Side-chain substitutions in a minibinder against a DUF937 protein

The target is a DUF937 domain-containing protein from Acidithiobacillaceae.

Target sequence: MGLFDDVVSSGMAAFGADQGGFLGSAVRFLQSQPGGVSGTLQQLRDNGLGSVVDSWISNGQNQPISADQIESAIGSDRIQNIASTIGMDPQALTQGLSQALPGIIDRLTPGGEAPDAGGLDQALQSLKGLL

Starting minibinder: SERAKRELLVIFFFAPSDYLKKGLPTIEGYKKFAKEFREYVKDNEELRKLAKELLKFYKRVLEEALKKGMSKNEFWKFFLKEFDKFVKKILN

Folding the sequences together gives this model.
Amino acid sequence: MGLFDDVVSSGMAAFGADQGGFLGSAVRFLQSQPGGVSGTLQQLRDNGLGSVVDSWISNGQNQPISADQIESAIGSDRIQNIASTIGMDPQALTQGLSQALPGIIDRLTPGGEAPDAGGLDQALQSLKGLL
Amino acid sequence: SERAKRELLVIFFFAPSDYLKKGLPTIEGYKKFAKEFREYVKDNEELRKLAKELLKFYKRVLEEALKKGMSKNEFWKFFLKEFDKFVKKILN
């Protein structure tokens, strides 16, 4: 079957991303964004990253996103404001997002389709409680 | 340790994303998963106790979902709701 190996690998990879606070940083960022997770994904789509976002939601392989792409899509001023609010260096925030965001979105959409915004927000809140 | 316990909870939080992408779980699949999961934690008494509660939780949620014929999205929402209650109980 291999089911358990997949489950352990997924959880250990997510927990390993939290070694530098990347998972926690990404969760805090997403909760700070207007419109939450769905709003953030729409902002990325609006800035030319729609195929990247779709790869995270689909059951296929996730495409990477760079810190520069995140900064371009969100805006330097907003990155700095959020980083200040959550107590992070702005460059560390965008780096953390680039490492954790694909995996978070992939895991929040296990059916291969985006749930409604309420479902994504609930999942994010549950994850935050574990961190 | 608290870190080890949180790690195990994070592993379980992500569990639906891996097996739902491969199809709905079955009772046979649960039994194989449970056997492997017990082996994973066998040498840590604290984790064995938590794993026992997690496996009981998973079995109950899975049996209810199968009885009701839940879709993948229904199962995911149900799992999250029940897991949140379980975690609050365990971490209190």
């Amino acid at each position: 079957m291999g089911l358990f190996d997949d489950v352990v690998s997924s959880g250990m990879a997510a927990f390993g991303a939290d070694q530098g606070g990347f998972l926690g940083s990404a969760v805090r960022f997403l909760q700070s964004q207007p419109g939450g997770v769905s709003g953030t994904l729409q902002q990325l789509r609006d800035n030319g990253l729609g195929s990247v976002v779709d790869s995270w939601i689909s059951n296929g392989q996730n495409q990477p996103i760079s810190a520069d792409q995140i900064e371009s899509a969100i805006g330097s001023d907003r990155i700095q404001n959020i980083a200040s609010t959550i107590g992070m260096d702005p460059q560390a925030l965008t780096q953390g997002l680039s490492q954790a965001l694909p995996g978070i979105i992939d895991r929040l959409t296990p059916g291969g389709e985006a749930p409604d915004a309420g479902g994504l927000d609930q999942a994010l809140q549950s994850l935050k409680g574990l961190l | 340790s608290e870190r080890a316990k949180r790690e195990l909870l994070v592993i379980f939080f992500f569990a639906p994303s891996d097996y739902l992408k491969k199809g709905l779980p079955t009772i046979e699949g649960y039994k194989k998963f449970a056997k492997e999961f017990r082996e994973y934690v066998k040498d840590n008494e604290e984790l064995r106790k938590l794993a026992k509660e997690l496996l009981k939780f998973y079995k109950r949620v899975l049996e209810e979902a199968l009885k009701k014929g839940m879709s993948k999205n229904e199962f995911w929402k149900f799992f999250l709701k029940e897991f949140d209650k379980f975690v609050k109980k365990i971490l209190n």

All structures and binding effects here are computed rather than measured, and may be mistaken.

The first step combines P16V and V87L. Binder Pro16, in helix 1, has no lasting target contact, while Val87, in helix 4, rests against target Leu130. In silico, the pair should raise affinity greatly, and the variant becomes the template for further substitutions. Leu87 still meets Leu130 and Val16 gains no partner, but binder Phe14 now reaches target Val7 and Leu23. Removing proline may regularize helix 1, although this step cannot separate the two substitutions.

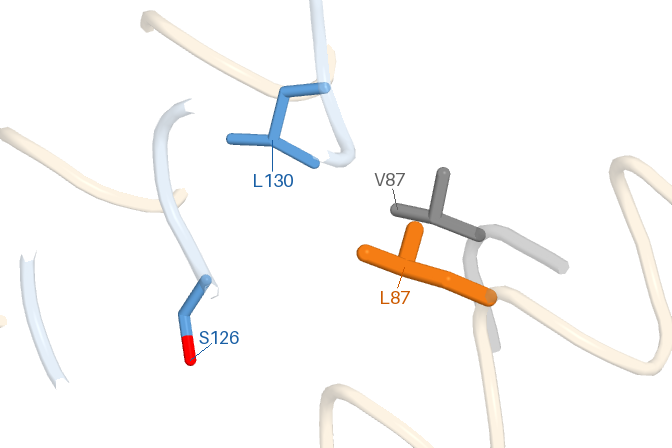
V87L beside target Ser126 and Leu130, with the old side chain gray, the new one orange and target residues blue. Throughout, dashed lines are the polar contacts of just the one model drawn; only those that persist from model to model count as bonds in the text.

Next come F37I and W76D. Binder Phe37 touches target Phe4, and Trp76 lies against target Leu108 and Pro110, hydrogen bonding to the Leu108 backbone. The pair tends to worsen predicted binding greatly and is discarded. No reliable bound arrangement emerges, possibly because both hydrophobic patches lose an aromatic partner.

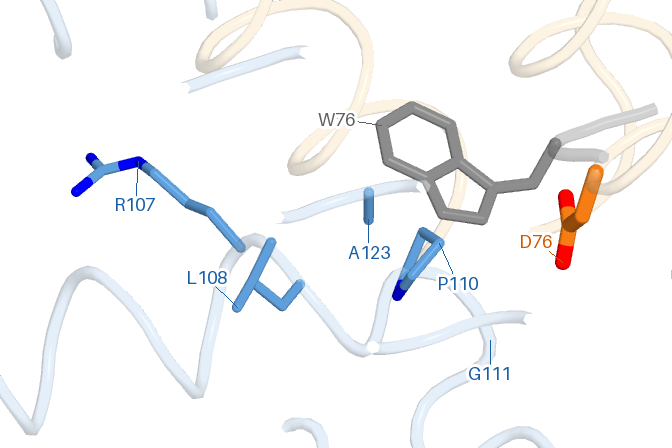
W76D near target Arg107, Leu108 and Pro110.

L87V restores the original binder residue opposite target Leu130. This variant is predicted to bind better and becomes the template. Valine keeps the contact, and binder Arg6 and Asp84 gain target Leu131 and Ser126, respectively, perhaps because the smaller residue allows closer seating. Only P16V now differs from the start, so it accounts for the net gain.

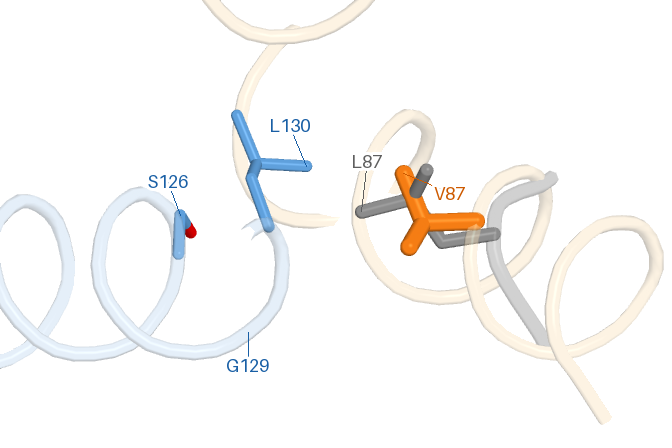
L87V beside target Ser126, Gly129 and Leu130.

K5I replaces a helix 1 lysine that has no persistent target contact. In short, better binding is expected, and Ile5 joins the template. It too lacks a partner, although hydrogen bonds appear from binder Arg3 to the target Phe15 backbone and from binder Asn73 to target Glu113. The benefit is presumably indirect.

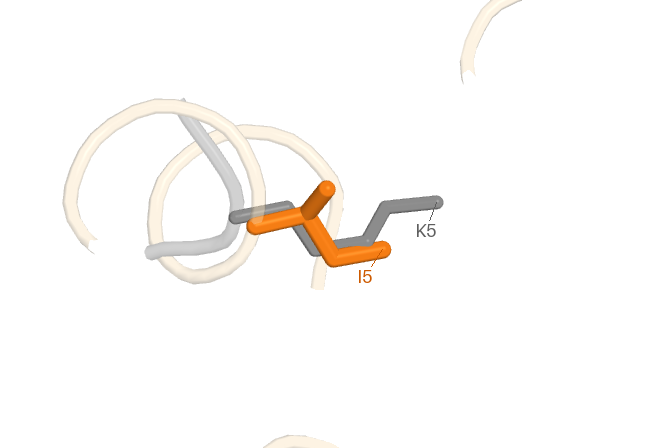
K5I, with no target residue near enough to draw.

The following step makes R3L, R6T, S17D and F83D. Binder Arg3, Arg6 and Ser17 hydrogen bond to the target backbone at Phe15, Gly129/Leu130 and Arg107, respectively, and Phe83 touches target Leu130. By computation, the set should lower affinity sharply, and it is dropped. The binder cannot be placed reliably; lost hydrogen bonds and a charge beside Leu130 are plausible causes.

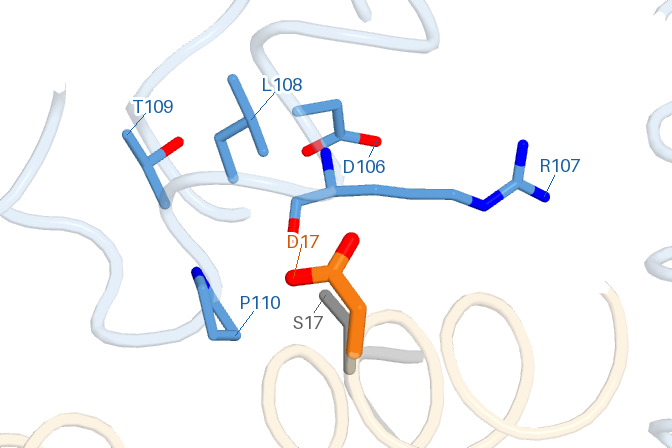
S17D, overlaid on the template's pose, near target Asp106, Arg107 and Pro110.

Y40F removes the hydroxyl from binder Tyr40, which touches target Val8 from helix 2. The substitution tends to leave modelled binding unchanged and is not retained. Phe40 contacts target Phe4 and Val8, suggesting that the ring suffices here.

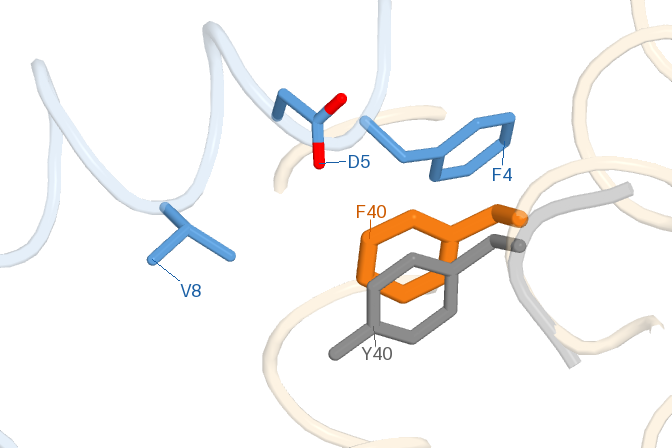
Y40F beside target Phe4, Asp5 and Val8.

D18E, E36W, Y40D and L80W are made together. Binder Asp18 forms a salt bridge with target Arg107, Glu36 meets target Leu3 and Phe4, Tyr40 meets target Val8, and Leu80 meets target Ala123. The variant is predicted to bind far worse, so the template stands. Glu18 loses the bridge and approaches the like-charged target Asp106, while Asp40 only grazes Val8. These changes may outweigh the added tryptophan contacts.

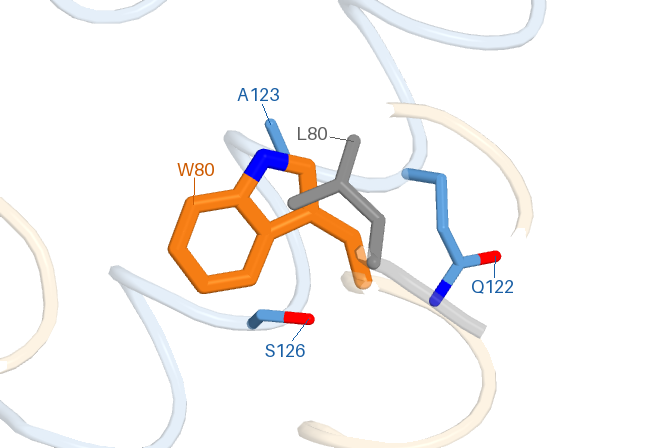
L80W beside target Gln122, Ala123 and Ser126.

Another step joins R6Y, V10N, S17E and N73R. Binder Val10 lies against target Phe15 and Leu130, while Arg6, Ser17 and Asn73 hydrogen bond to target Gly129/Leu130, Arg107 and Glu113, respectively. The prediction, briefly, is far weaker binding, and none is kept. No dependable complex results, but a polar residue at position 10 could disturb the hydrophobic packing.

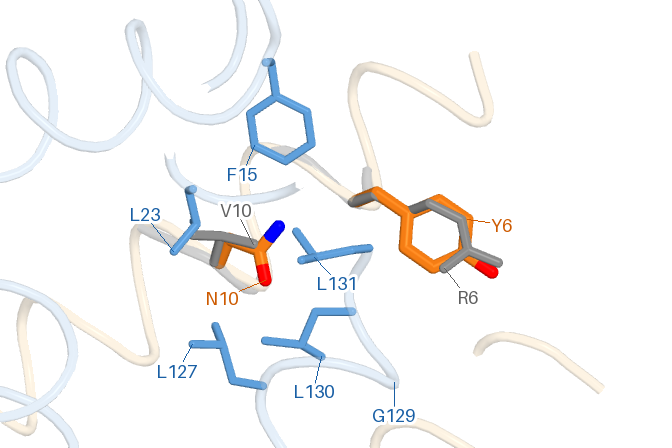
V10N and R6Y, overlaid on the template's pose, near target Phe15 and Leu130.

R6K, L9F, D84Q and L91F face the target's C-terminal end. Binder Arg6 and Leu9 contact target Leu130, Asp84 hydrogen bonds to target Ser126, and Leu91 skims target Gly129. In silico, affinity should fall steeply, and the set is rejected. Both phenylalanines touch Leu130, but binder Phe13 loses it, and the hydrogen bonds from positions 6 and 84 vanish. Added bulk apparently cannot replace those interactions.

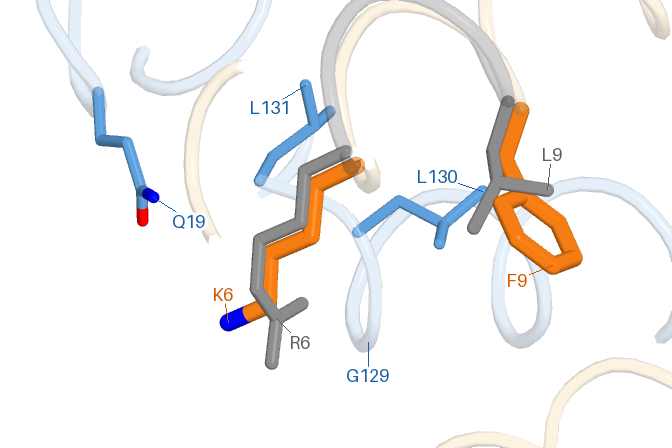
R6K and L9F near target Gly129, Leu130 and Leu131.

L80M alters the helix 4 leucine that rests on target Ala123. It tends to worsen computed binding, and leucine stays. Methionine keeps the same partner, so the contacts do not explain the loss, though its flexibility may carry a cost.

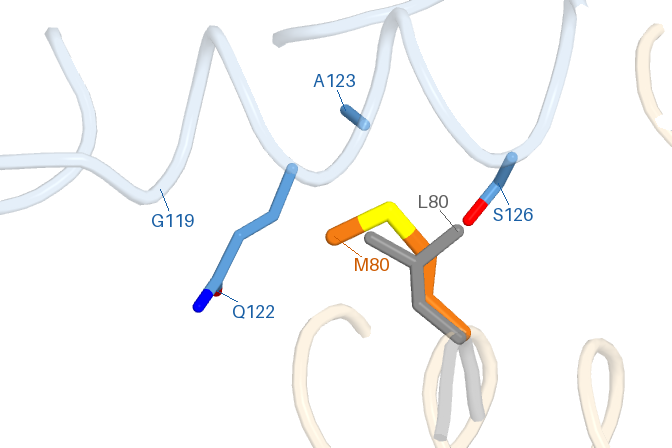
L80M near target Gln122 and Ala123.

K77R changes a helix 4 lysine that scarcely reaches target Asp116. The variant is expected to bind about as well as the template and is set aside. Arg77 forms a salt bridge with Asp116, but binder Arg3 and Asn73 lose their hydrogen bonds, which may cancel the gain.

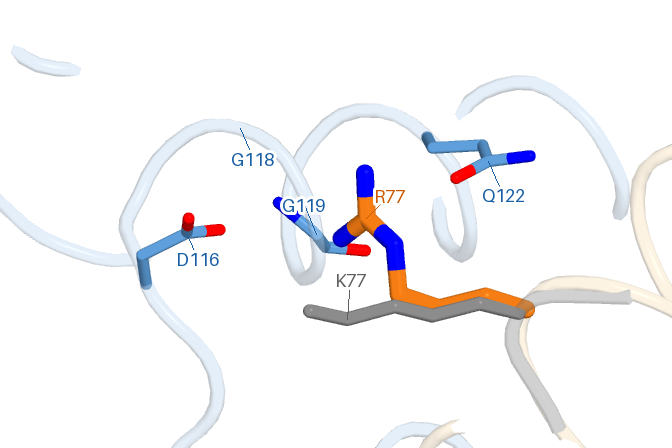
K77R near target Asp116 and Gln122.

K21A shortens binder Lys21, which pairs with the charge of target Asp106 and touches target Pro110. In brief, little change in binding is predicted, and lysine remains. Ala21 keeps only Pro110, implying that this salt bridge contributes little overall.

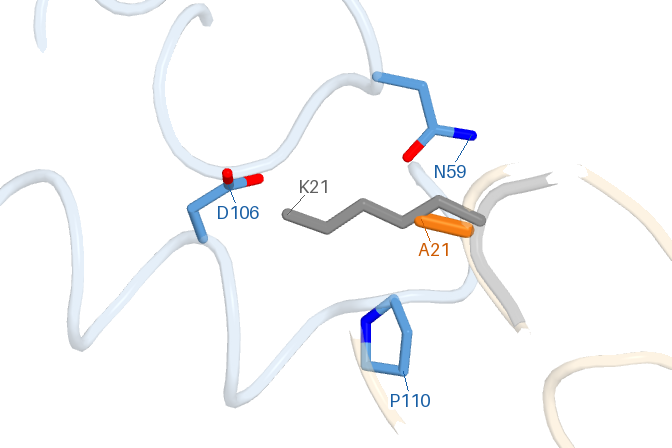
K21A beside target Asn59, Asp106 and Pro110.

A15Q and Y19W follow. Both original binder residues touch target Leu3, and Ala15 also meets target Phe4. In the model, the pair should leave affinity much the same, and it is not adopted. Gln15 contacts target Phe4 and Val7, whereas Trp19 has no stable partner, so the Leu3 contacts seem replaceable.

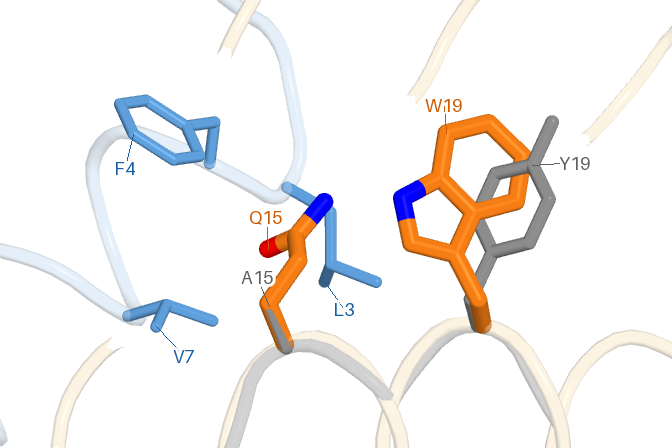
A15Q and Y19W near target Leu3, Phe4 and Val7.

E7Q, L9E, F14Y and D18Y all lie in helix 1. Binder Glu7 touches target Phe15, Leu9 touches target Leu130, Phe14 sits among target Val7, Leu23, Arg107 and Leu127, and Asp18 bridges to Arg107. The combination tends to weaken predicted binding greatly and is discarded. Tyr14 loses Val7, Leu23 and Leu127, the salt bridge disappears, and Glu9 puts a charge against Leu130; any of these could contribute.

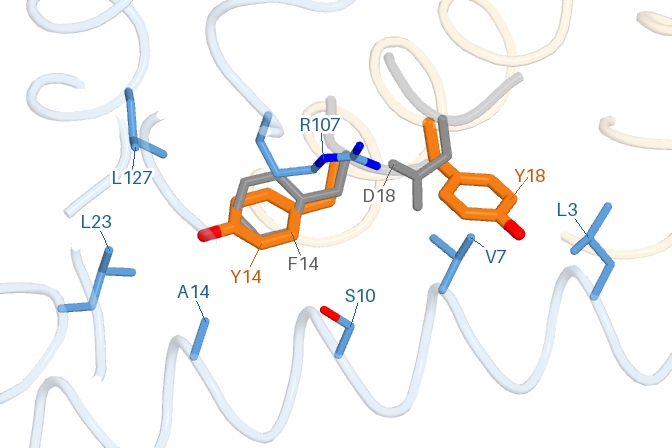
F14Y and D18Y among target Val7, Leu23, Arg107 and Leu127.

The next step introduces E7D, F13Q, L20F and W76L. Binder Glu7 meets target Phe15, Phe13 contacts target Leu108, Leu127 and Leu130, and binder Leu20 and Trp76 share target Pro110. This variant is computed to bind far worse, leaving the template unchanged. Its placement is uncertain, but glutamine is probably a poor match for the leucine cluster.

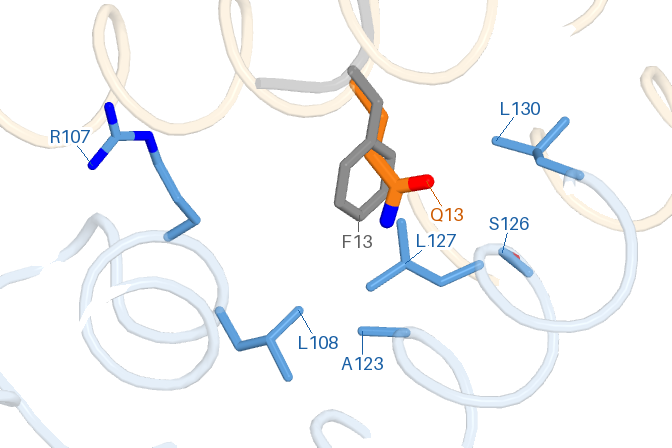
F13Q among target Leu108, Leu127 and Leu130.

L80V puts a smaller binder residue opposite target Ala123. The short answer is weaker predicted binding, and Leu80 is kept. Val80 touches target Gln122 as well as Ala123, so no partner is lost. Taken with L80M, this suggests that leucine's particular shape matters.

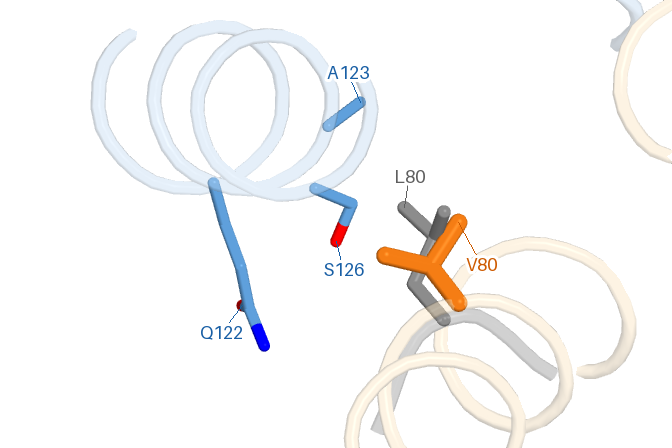
L80V beside target Gln122, Ala123 and Ser126.

E7M, A15G, P25A and K77R are then combined. Binder Glu7 touches target Phe15, Ala15 touches target Leu3 and Phe4, loop residue Pro25 has no regular partner, and Lys77 grazes target Asp116. In silico, the set should raise affinity, and it becomes the template. Met7 offers Phe15 a nonpolar surface, Gly15 only brushes target Val7, Ala25 stays uninvolved, and Arg77 bridges to Asp116. Since K77R alone is neutral, the gain probably requires at least one of the others.

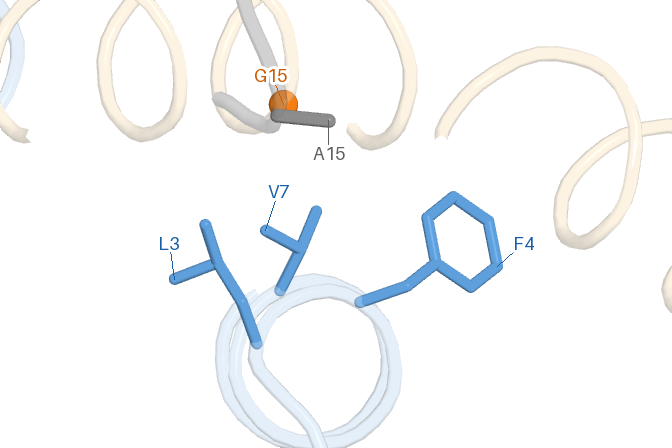
A15G near target Leu3, Phe4 and Val7.

L9Y and E36L change binder Leu9, against target Leu130, and Glu36, against target Phe4 and near the like-charged target Asp5. The pair tends to worsen modelled binding and is dropped. Both packing contacts persist and the repulsion goes, but binder Arg6 loses its hydrogen bonds to the backbone of target Leu130 and Leu131, perhaps displaced by the larger tyrosine.

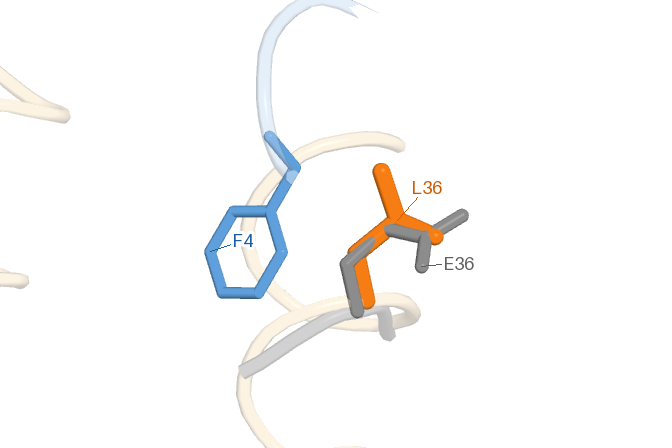
E36L beside target Phe4.

The best design carries K5I, E7M, A15G, P16V, P25A and K77R. It is predicted to bind far better than the start, with a confidently modelled interface.

Final sequence: SERAIRMLLVIFFFGVSDYLKKGLATIEGYKKFAKEFREYVKDNEELRKLAKELLKFYKRVLEEALKKGMSKNEFWRFFLKEFDKFVKKILN

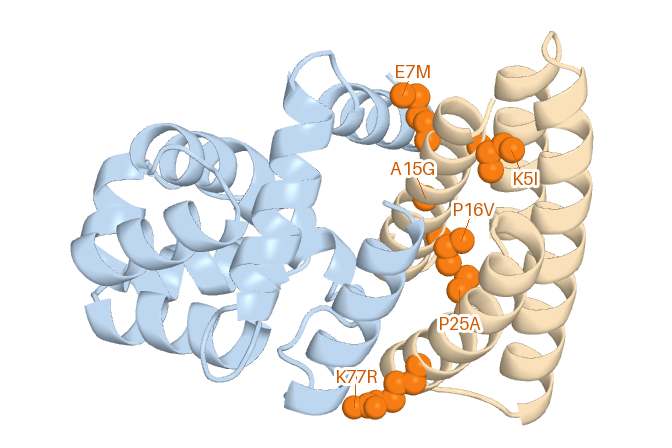
The final complex, with the target pale blue, the binder pale orange and side chains that differ from the start as orange spheres.

Against this target, the predictions favor a broad hydrophobic face. Binder Leu9, Val10, Phe13, Phe83 and Val87 surround target Leu130, and binder Met7 and Val10 cover target Phe15. Aromatic residues at binder positions 33, 37 and 40 meet target Phe4, while binder Phe14 and Trp76 lie against target Arg107 and Pro110, respectively. The favored polar anchors are binder Arg6 and Ser17 for the target backbone, Asp18 for target Arg107 and Asp84 for target Ser126, although none is tested alone. Salt bridges from binder positions 21 and 77 appear optional.

The predictions also favor valine over proline at binder position 16 and isoleucine over lysine at 5, although neither has a steady target contact. At the interface they prefer leucine at 80 and valine at 87 to the similar residues tried. They weigh against combinations that put polar or charged groups on the hydrophobic face, add bulk around target Leu130, or give up the backbone hydrogen bonds of binder Arg6.